# Mutating a minibinder against a Bacteroidota carbohydrate-binding protein

A tryptophan, set among phenylalanines and tyrosines on neighbouring strands, distinguishes the site studied here. The target is a carbohydrate-binding protein from Bacteroidota, possibly a single domain of it, and the binder is a 69-residue minibinder.

Target sequence: MDFGKKGAAGFTARVGTTHNSDVTMDVRLDRLTGPVIATVKVPLTGGDDRWETVKAEVKEKTTGVHDLYFIFNGKAAKDVMFFDYWTFLENN

Starting binder: GLEVRASIDADGRARPTVSVTEPLSAGSVIIVERRQASPDADPSDPSGLIFFVRLIDDGRTTDREARVR

The predicted pose of the binder on its target:
Amino acid sequence: MDFGKKGAAGFTARVGTTHNSDVTMDVRLDRLTGPVIATVKVPLTGGDDRWETVKAEVKEKTTGVHDLYFIFNGKAAKDVMFFDYWTFLENN
Amino acid sequence: GLEVRASIDADGRARPTVSVTEPLSAGSVIIVERRQASPDADPSDPSGLIFFVRLIDDGRTTDREARVR
């Protein structure tokens, strides 16, 4: 992903889950243990191709070219996440 | 499954779009890498870029590639 010189200010994703649990998604840079630049809480949407748009601020000034790691955190084996797509909002 | 597309944004940069059509397990990882299509490709030219996407879910790995269309 090329964030350019102005970098990303925000992150949005279309996600959902079927269980009332603390399911989150982290965005990390460049490697599995890289810096976390955004975290979203995955809403309980009830499944059946249901998603909500969630937003997070990008926590660090992120510029230039990076690989992206999206990590889906759940606490139970039954925790699942539905993931449609994501985008980053640029700084002006 | 895992679907990947690439497009050009308003600033002329190549941008991946990733979609997953099946539920993902806890601990799943999606990796998105920006690669040159060849060693001779101009890194500033979006037509020479490939997005490589790997989904790691429940011990399974799915790989996809996309170029700007």

The binder's second strand runs along target F83 to W86, and its third pairs with target L68 to F72. Each mutant is compared with the parent sequence, meaning the best design up to that point. Every structure, and every gain, loss or tie, is a computational estimate rather than a measurement.

## G27→N

Binder G27, in the third strand, makes a backbone hydrogen bond with target F72. The G27→N mutant is predicted to keep roughly the strength of the parent sequence, which stays. The asparagine bonds to the backbone of target G74 instead, so one polar contact probably just replaces another.

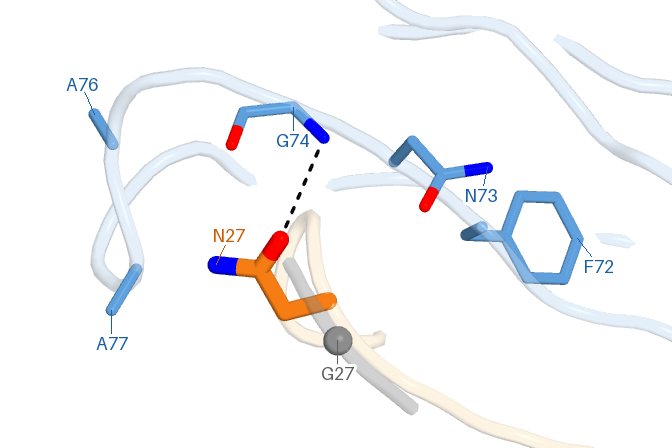
G27→N near target F72, G74 and A76, with the old side chain gray, the new one orange and target residues blue. In every panel, a dashed line is a polar contact in that particular model; the discussion ignores those that don't recur across predictions.

## S19→A and E33→I

Binder S19 hydrogen-bonds to the backbone of target D84, while binder E33 rests against the like-charged target D67. Against the parent sequence, S19→A with E33→I is predicted to leave a far poorer binder. No reliable bound structure emerges. Losing the serine hydroxyl may matter, but either mutation could be responsible.

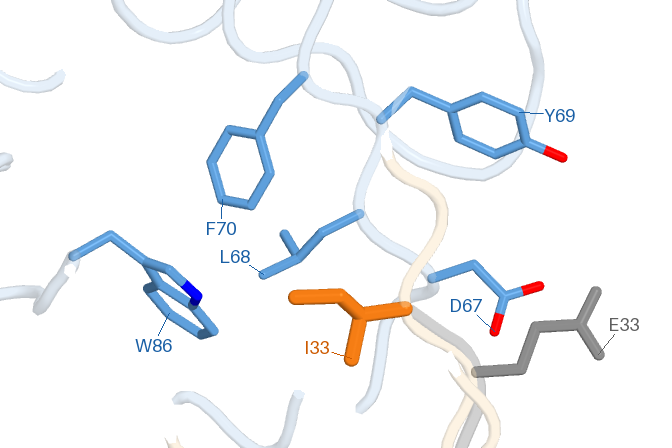
E33→I near target D67, L68 and Y69.

## L24→H and V29→A

Binder L24, in a loop, lies against target F72 and M81, and binder V29 against target L32 and I71. Together, L24→H and V29→A produce weaker predicted binding. The histidine keeps the leucine's contacts and adds a hydrogen bond to the target M81 backbone, whereas the alanine only grazes its neighbours. Lost hydrophobic contact is a plausible cause, though so is the cost of burying a polar ring.

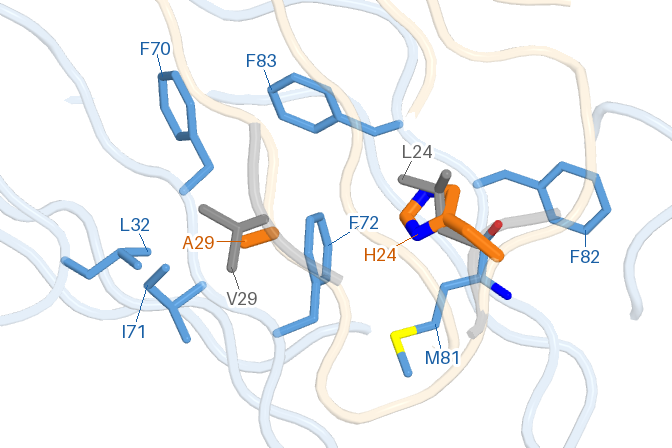
L24→H and V29→A near target L32, I71, F72 and M81.

## D11→E and I30→A

Binder D11 sits in a loop near the like-charged target E90. Binder I30 pairs with the backbone of target F70 and fits against target F70, F72 and F83. With D11→E and I30→A, the modelled interaction loses a great deal of strength, and the binder cannot be placed with confidence. Stripping a side chain from the aromatic cluster seems more disruptive than lengthening an acid, although the mutations are not separated.

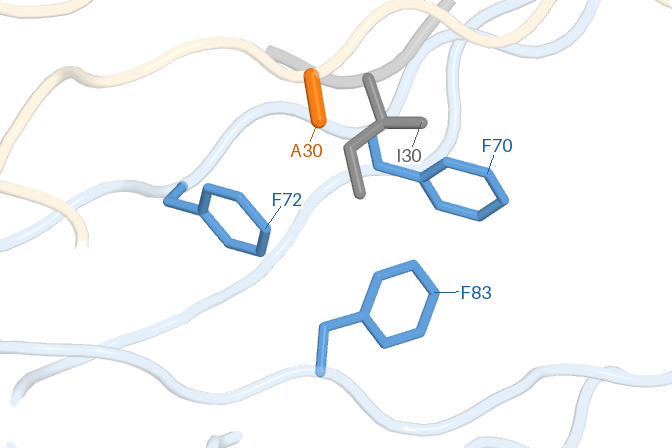
I30→A near target F70, F72 and F83.

## T17→N and V18→F

In the second strand, binder T17 only brushes target Y85, and binder V18 touches target W86. T17→N with V18→F is predicted to make a better binder, and this mutant becomes the parent sequence.

The asparagine lies against target Y85 and W86 and hydrogen-bonds to both the backbone and the side chain of the tryptophan. The phenylalanine reaches target F70, F83 and W86, while binder I30 gives up its packing against F70 and F83. A large ring seems to suit this aromatic patch, with the amide satisfying polar groups at its edge.

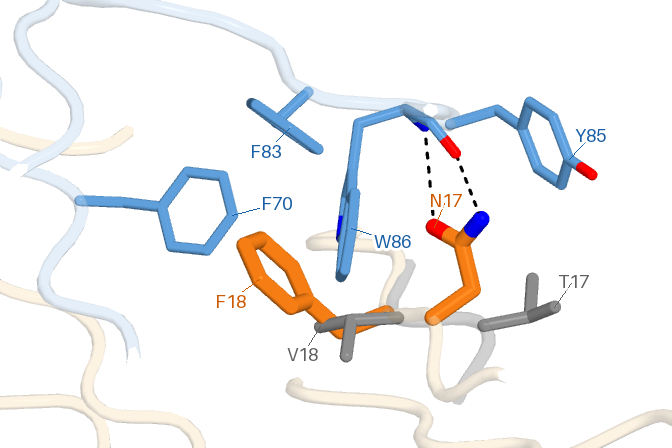
T17→N and V18→F near target F70, F83, Y85 and W86.

## I30→W

Binder I30 now contributes mainly its backbone bond with target F70. I30→W weakens predicted binding. The tryptophan keeps that bond and contacts target F70, M81 and F83, but binder R5 loses a hydrogen bond to target D84, and binder R34 leaves target M1. With binder F18 already in the cluster, another large ring may crowd it.

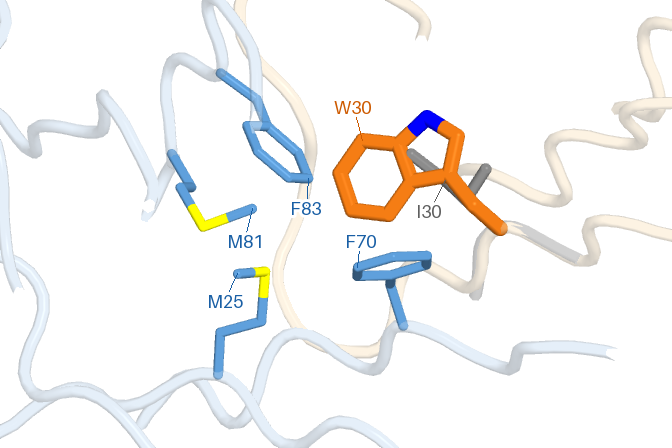
I30→W near target F70, M81 and F83.

## F18→V

Binder F18 spans target F70, F83 and W86, and F18→V restores the starting residue while retaining N17. The mutant's interaction is computed to lose strength against the parent sequence. Valine reaches only W86, and although binder I30 regains its packing, binder N17 loses its hydrogen bonds to the tryptophan. This isolates a contribution from the phenylalanine, which may both fill the patch and hold its neighbour in position.

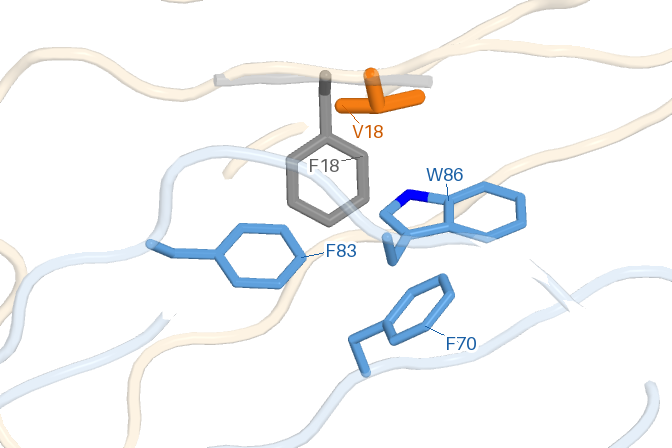
F18→V near target F70, F83 and W86.

## E22→F and I30→K

Binder E22, in a loop, has only glancing contact with target M81, and binder I30 pairs with target F70. E22→F with I30→K is expected to leave a much poorer binder, with no dependable bound arrangement. A charge beside the aromatic cluster is probably costly, though E22→F may share the blame. Smaller, larger and charged replacements for I30 have all appeared in poorer mutants, suggesting that a medium hydrophobic side chain fits best.

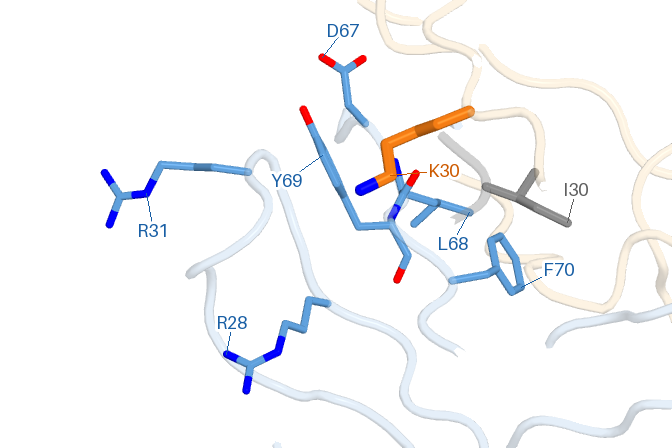
I30→K, laid onto the earlier design's pose, near target L68, Y69 and F70.

## R13→D and E33→V

Binder R13 forms a salt bridge with target E90 and touches target D2 and G4, while binder E33 adjoins target D67. R13→D with E33→V produces far weaker predicted binding. The model finds no convincing complex. An aspartate facing acidic target residues would turn attraction into repulsion, but the effect of the valine cannot be separated from this.

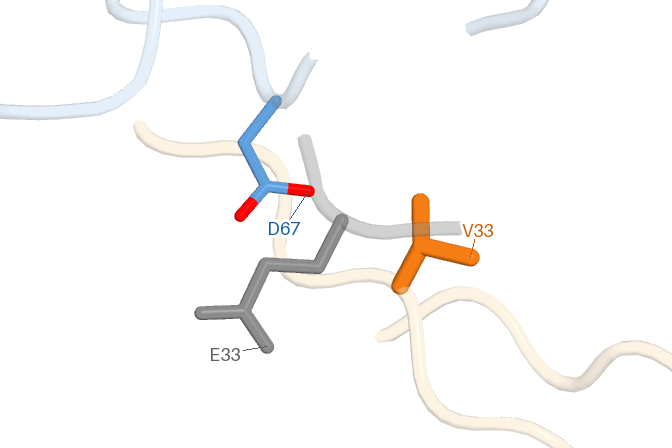
E33→V, laid onto the earlier design's pose, beside target D67.

## V32→W

Binder V32 pairs with the backbone of target L68 and rests on target F70. With V32→W, the predicted interaction loses much of its strength. The tryptophan keeps the backbone bond but lies against target L68 and W86 instead, and binder R5 and R13 lose contacts with target D84 and D2, respectively. The ring may be too bulky to fit without shifting the binder.

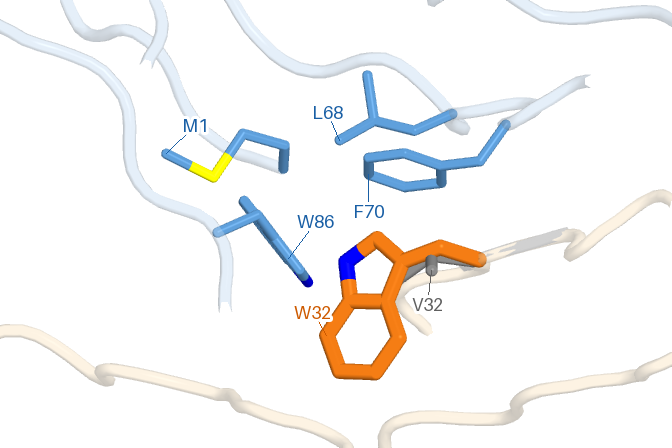
V32→W near target M1, L68, F70 and W86.

## D11→K and L24→I

Binder D11 lies near target E90, and binder L24 contacts target F72 and M81. D11→K with L24→I is predicted to leave the binder essentially unchanged, and the parent sequence stays. The isoleucine reproduces the leucine's contacts, and the lysine forms a salt bridge with target E90. Binder R35 also gains one with target D67, while binder R13 slips off target D2 and G4. Exposed charge pairs may be worth little because water competes for them.

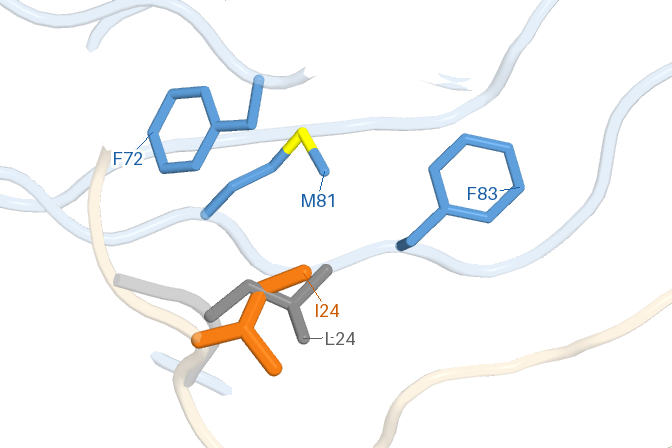
L24→I near target F72, M81 and F83.

## D11→E and V29→L

Binder D11 again faces target E90, and binder V29 touches target L32 and I71. D11→E with V29→L leaves computed binding about the same, so neither is retained. The glutamate remains near a like charge, while the leucine keeps target L32 and trades I71 for Y69. Both changes preserve the local chemistry, and the apparent tolerance of D11→E points to I30→A as the likelier cause of their earlier joint loss.

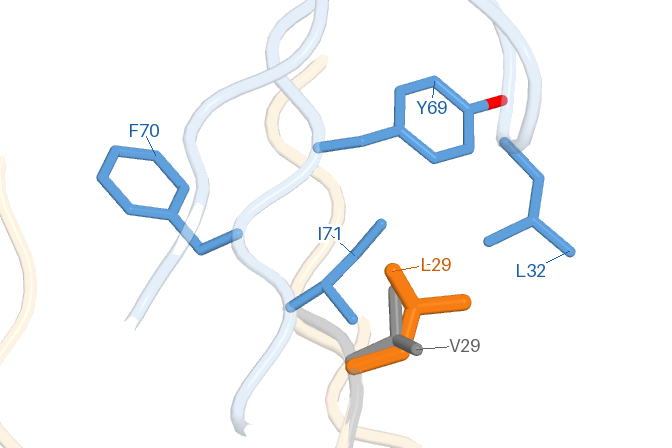
V29→L near target L32, Y69 and I71.

## G27→N and R34→Q

At opposite ends of the third strand, binder G27 pairs with target F72 and binder R34 touches target M1 and V65. With G27→N and R34→Q, the modelled interaction gains strength, and the mutant becomes the parent sequence.

The glutamine stays against target M1 and hydrogen-bonds to the backbone of M1 and D2, while its own backbone bonds to target D67. The asparagine makes only light contact, though neighbouring binder A26 gains a backbone bond with target G74. Since G27→N alone was neutral in the starting design, an amide anchoring the target's N-terminus is the likelier explanation, but R34→Q is never tested alone.

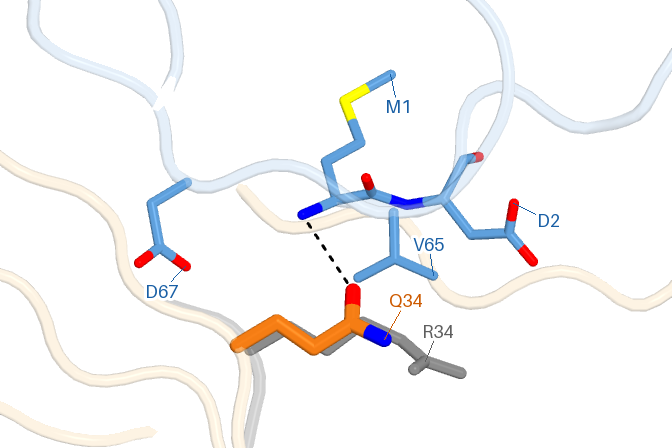
R34→Q near target M1, D2, V65 and D67.

## R13→N and E33→I

Binder R13 bridges to target E90 and contacts target D2 and G4, and binder E33 lies against target D67. R13→N with E33→I is predicted to make a poorer binder. The asparagine has no lasting target contact. The isoleucine still touches D67, but binder Q34 and R35 lose their polar links to it. The missing salt bridge may explain the decline, yet every mutant that replaces E33 with a hydrophobic residue also fares worse, so relieving that apparent repulsion has no demonstrated benefit.

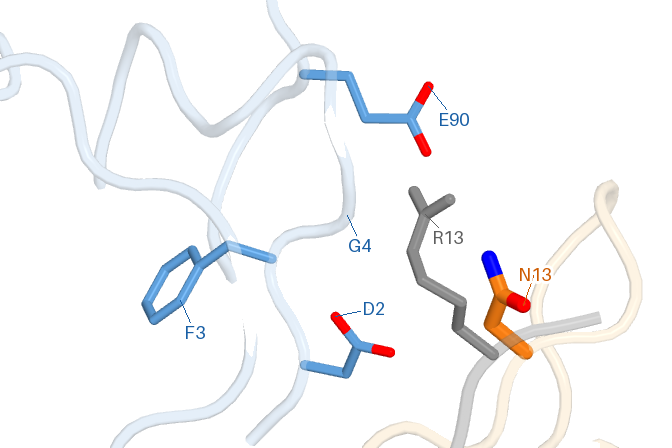
R13→N near target D2, G4 and E90.

## V20→A

Binder V20 touches target F83 and pairs with its backbone. V20→A produces tighter predicted binding and is carried into the parent sequence. The alanine keeps the backbone bond but gives up the side-chain contact, and binder A26 gains a backbone bond with target D79. The contacts do not clearly explain the gain, though a smaller residue may let the strand settle around binder F18.

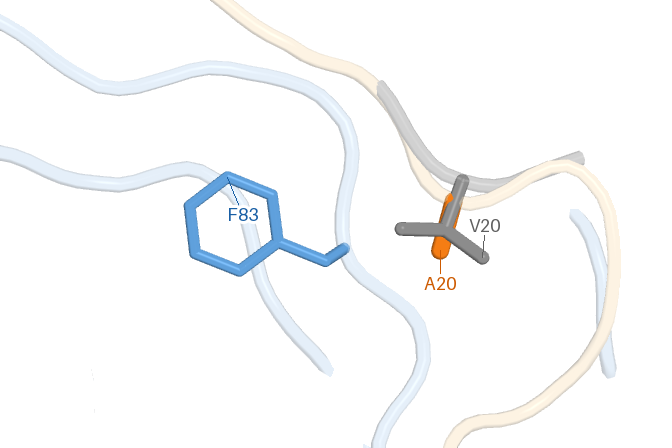
V20→A beside target F83.

## N17→V

Binder N17 lies against target Y85 and W86 and hydrogen-bonds to the latter. With N17→V, the interaction is expected to lose a large part of its strength. Valine makes no stable target contact and cannot hydrogen-bond through its side chain. As the starting threonine also made little contact, this position appears to need the reach and polarity of the amide.

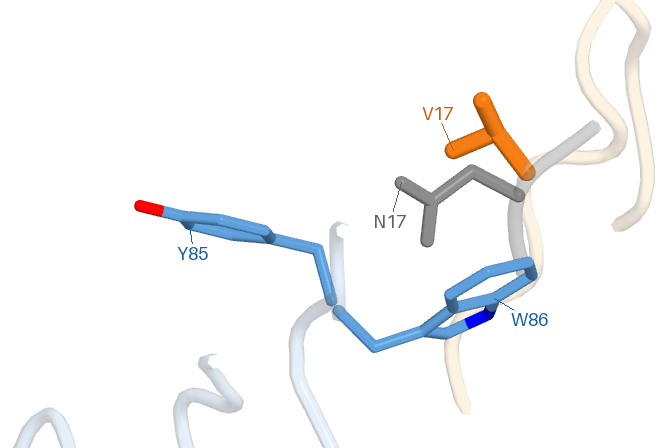
N17→V near target Y85 and W86.

## D11→E and Q34→G

Binder D11 remains near target E90, while binder Q34 touches target M1 and bonds to the backbone of target D2. D11→E with Q34→G is predicted to leave a poorer binder. The glutamate keeps the same like-charge contact, but the glycine merely grazes target D67, and binder P16 loses contact with target M1. Given the earlier tolerance of D11→E, removing the glutamine is the more probable cause.

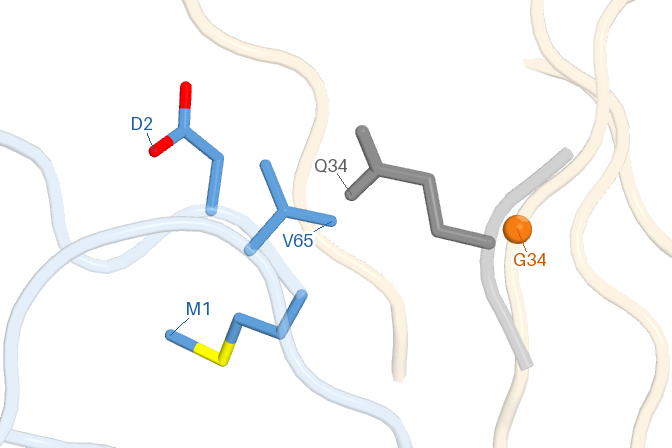
Q34→G near target M1, D2 and V65.

## The resulting design

The best design carries T17→N, V18→F, V20→A, G27→N and R34→Q. It is predicted to bind far better than the starting binder, and its interface is modelled with confidence.

Final binder: GLEVRASIDADGRARPNFSATEPLSANSVIIVEQRQASPDADPSDPSGLIFFVRLIDDGRTTDREARVR

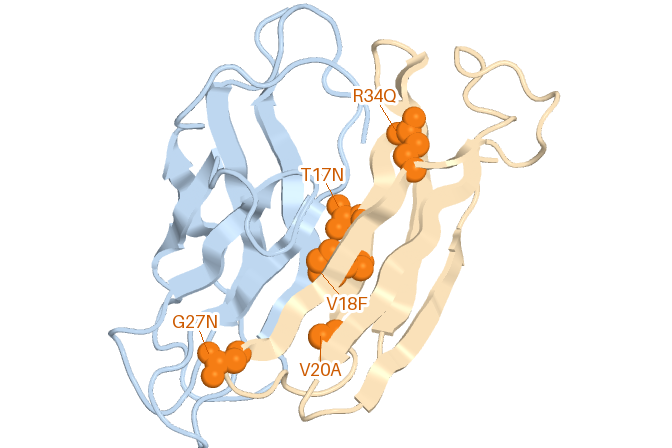
The whole final complex, with the target pale blue, the binder pale orange and side chains that differ from the start as orange spheres.

## What the target wants from a binder

The predictions favor backbone pairing with target L68, F70 and F72 on one side and D79, M81 and F83 on the other. Within this frame, the best-supported side chains are an aromatic ring at binder position 18, against target F70, F83 and W86, and an asparagine at 17 to hydrogen-bond with W86. Around them, the models prefer a small residue at binder position 20 and moderate hydrophobic residues at 30 and 32.

Evidence from paired mutations also favors a glutamine at binder position 34 for the target's N-terminus, an arginine at 13 facing target E90, medium hydrophobic residues at 24 and 29, and retention of S19 and E33. Binder positions 11 and 27 appear permissive.

The predictions argue against tryptophan at binder position 30 or 32 and valine at 17 or 18, and less directly against alanine or lysine at 30 and an acid at 13. Added contacts alone are a poor guide, since predicted binding here depends more on which side chain occupies each position than on how much of the target it touches.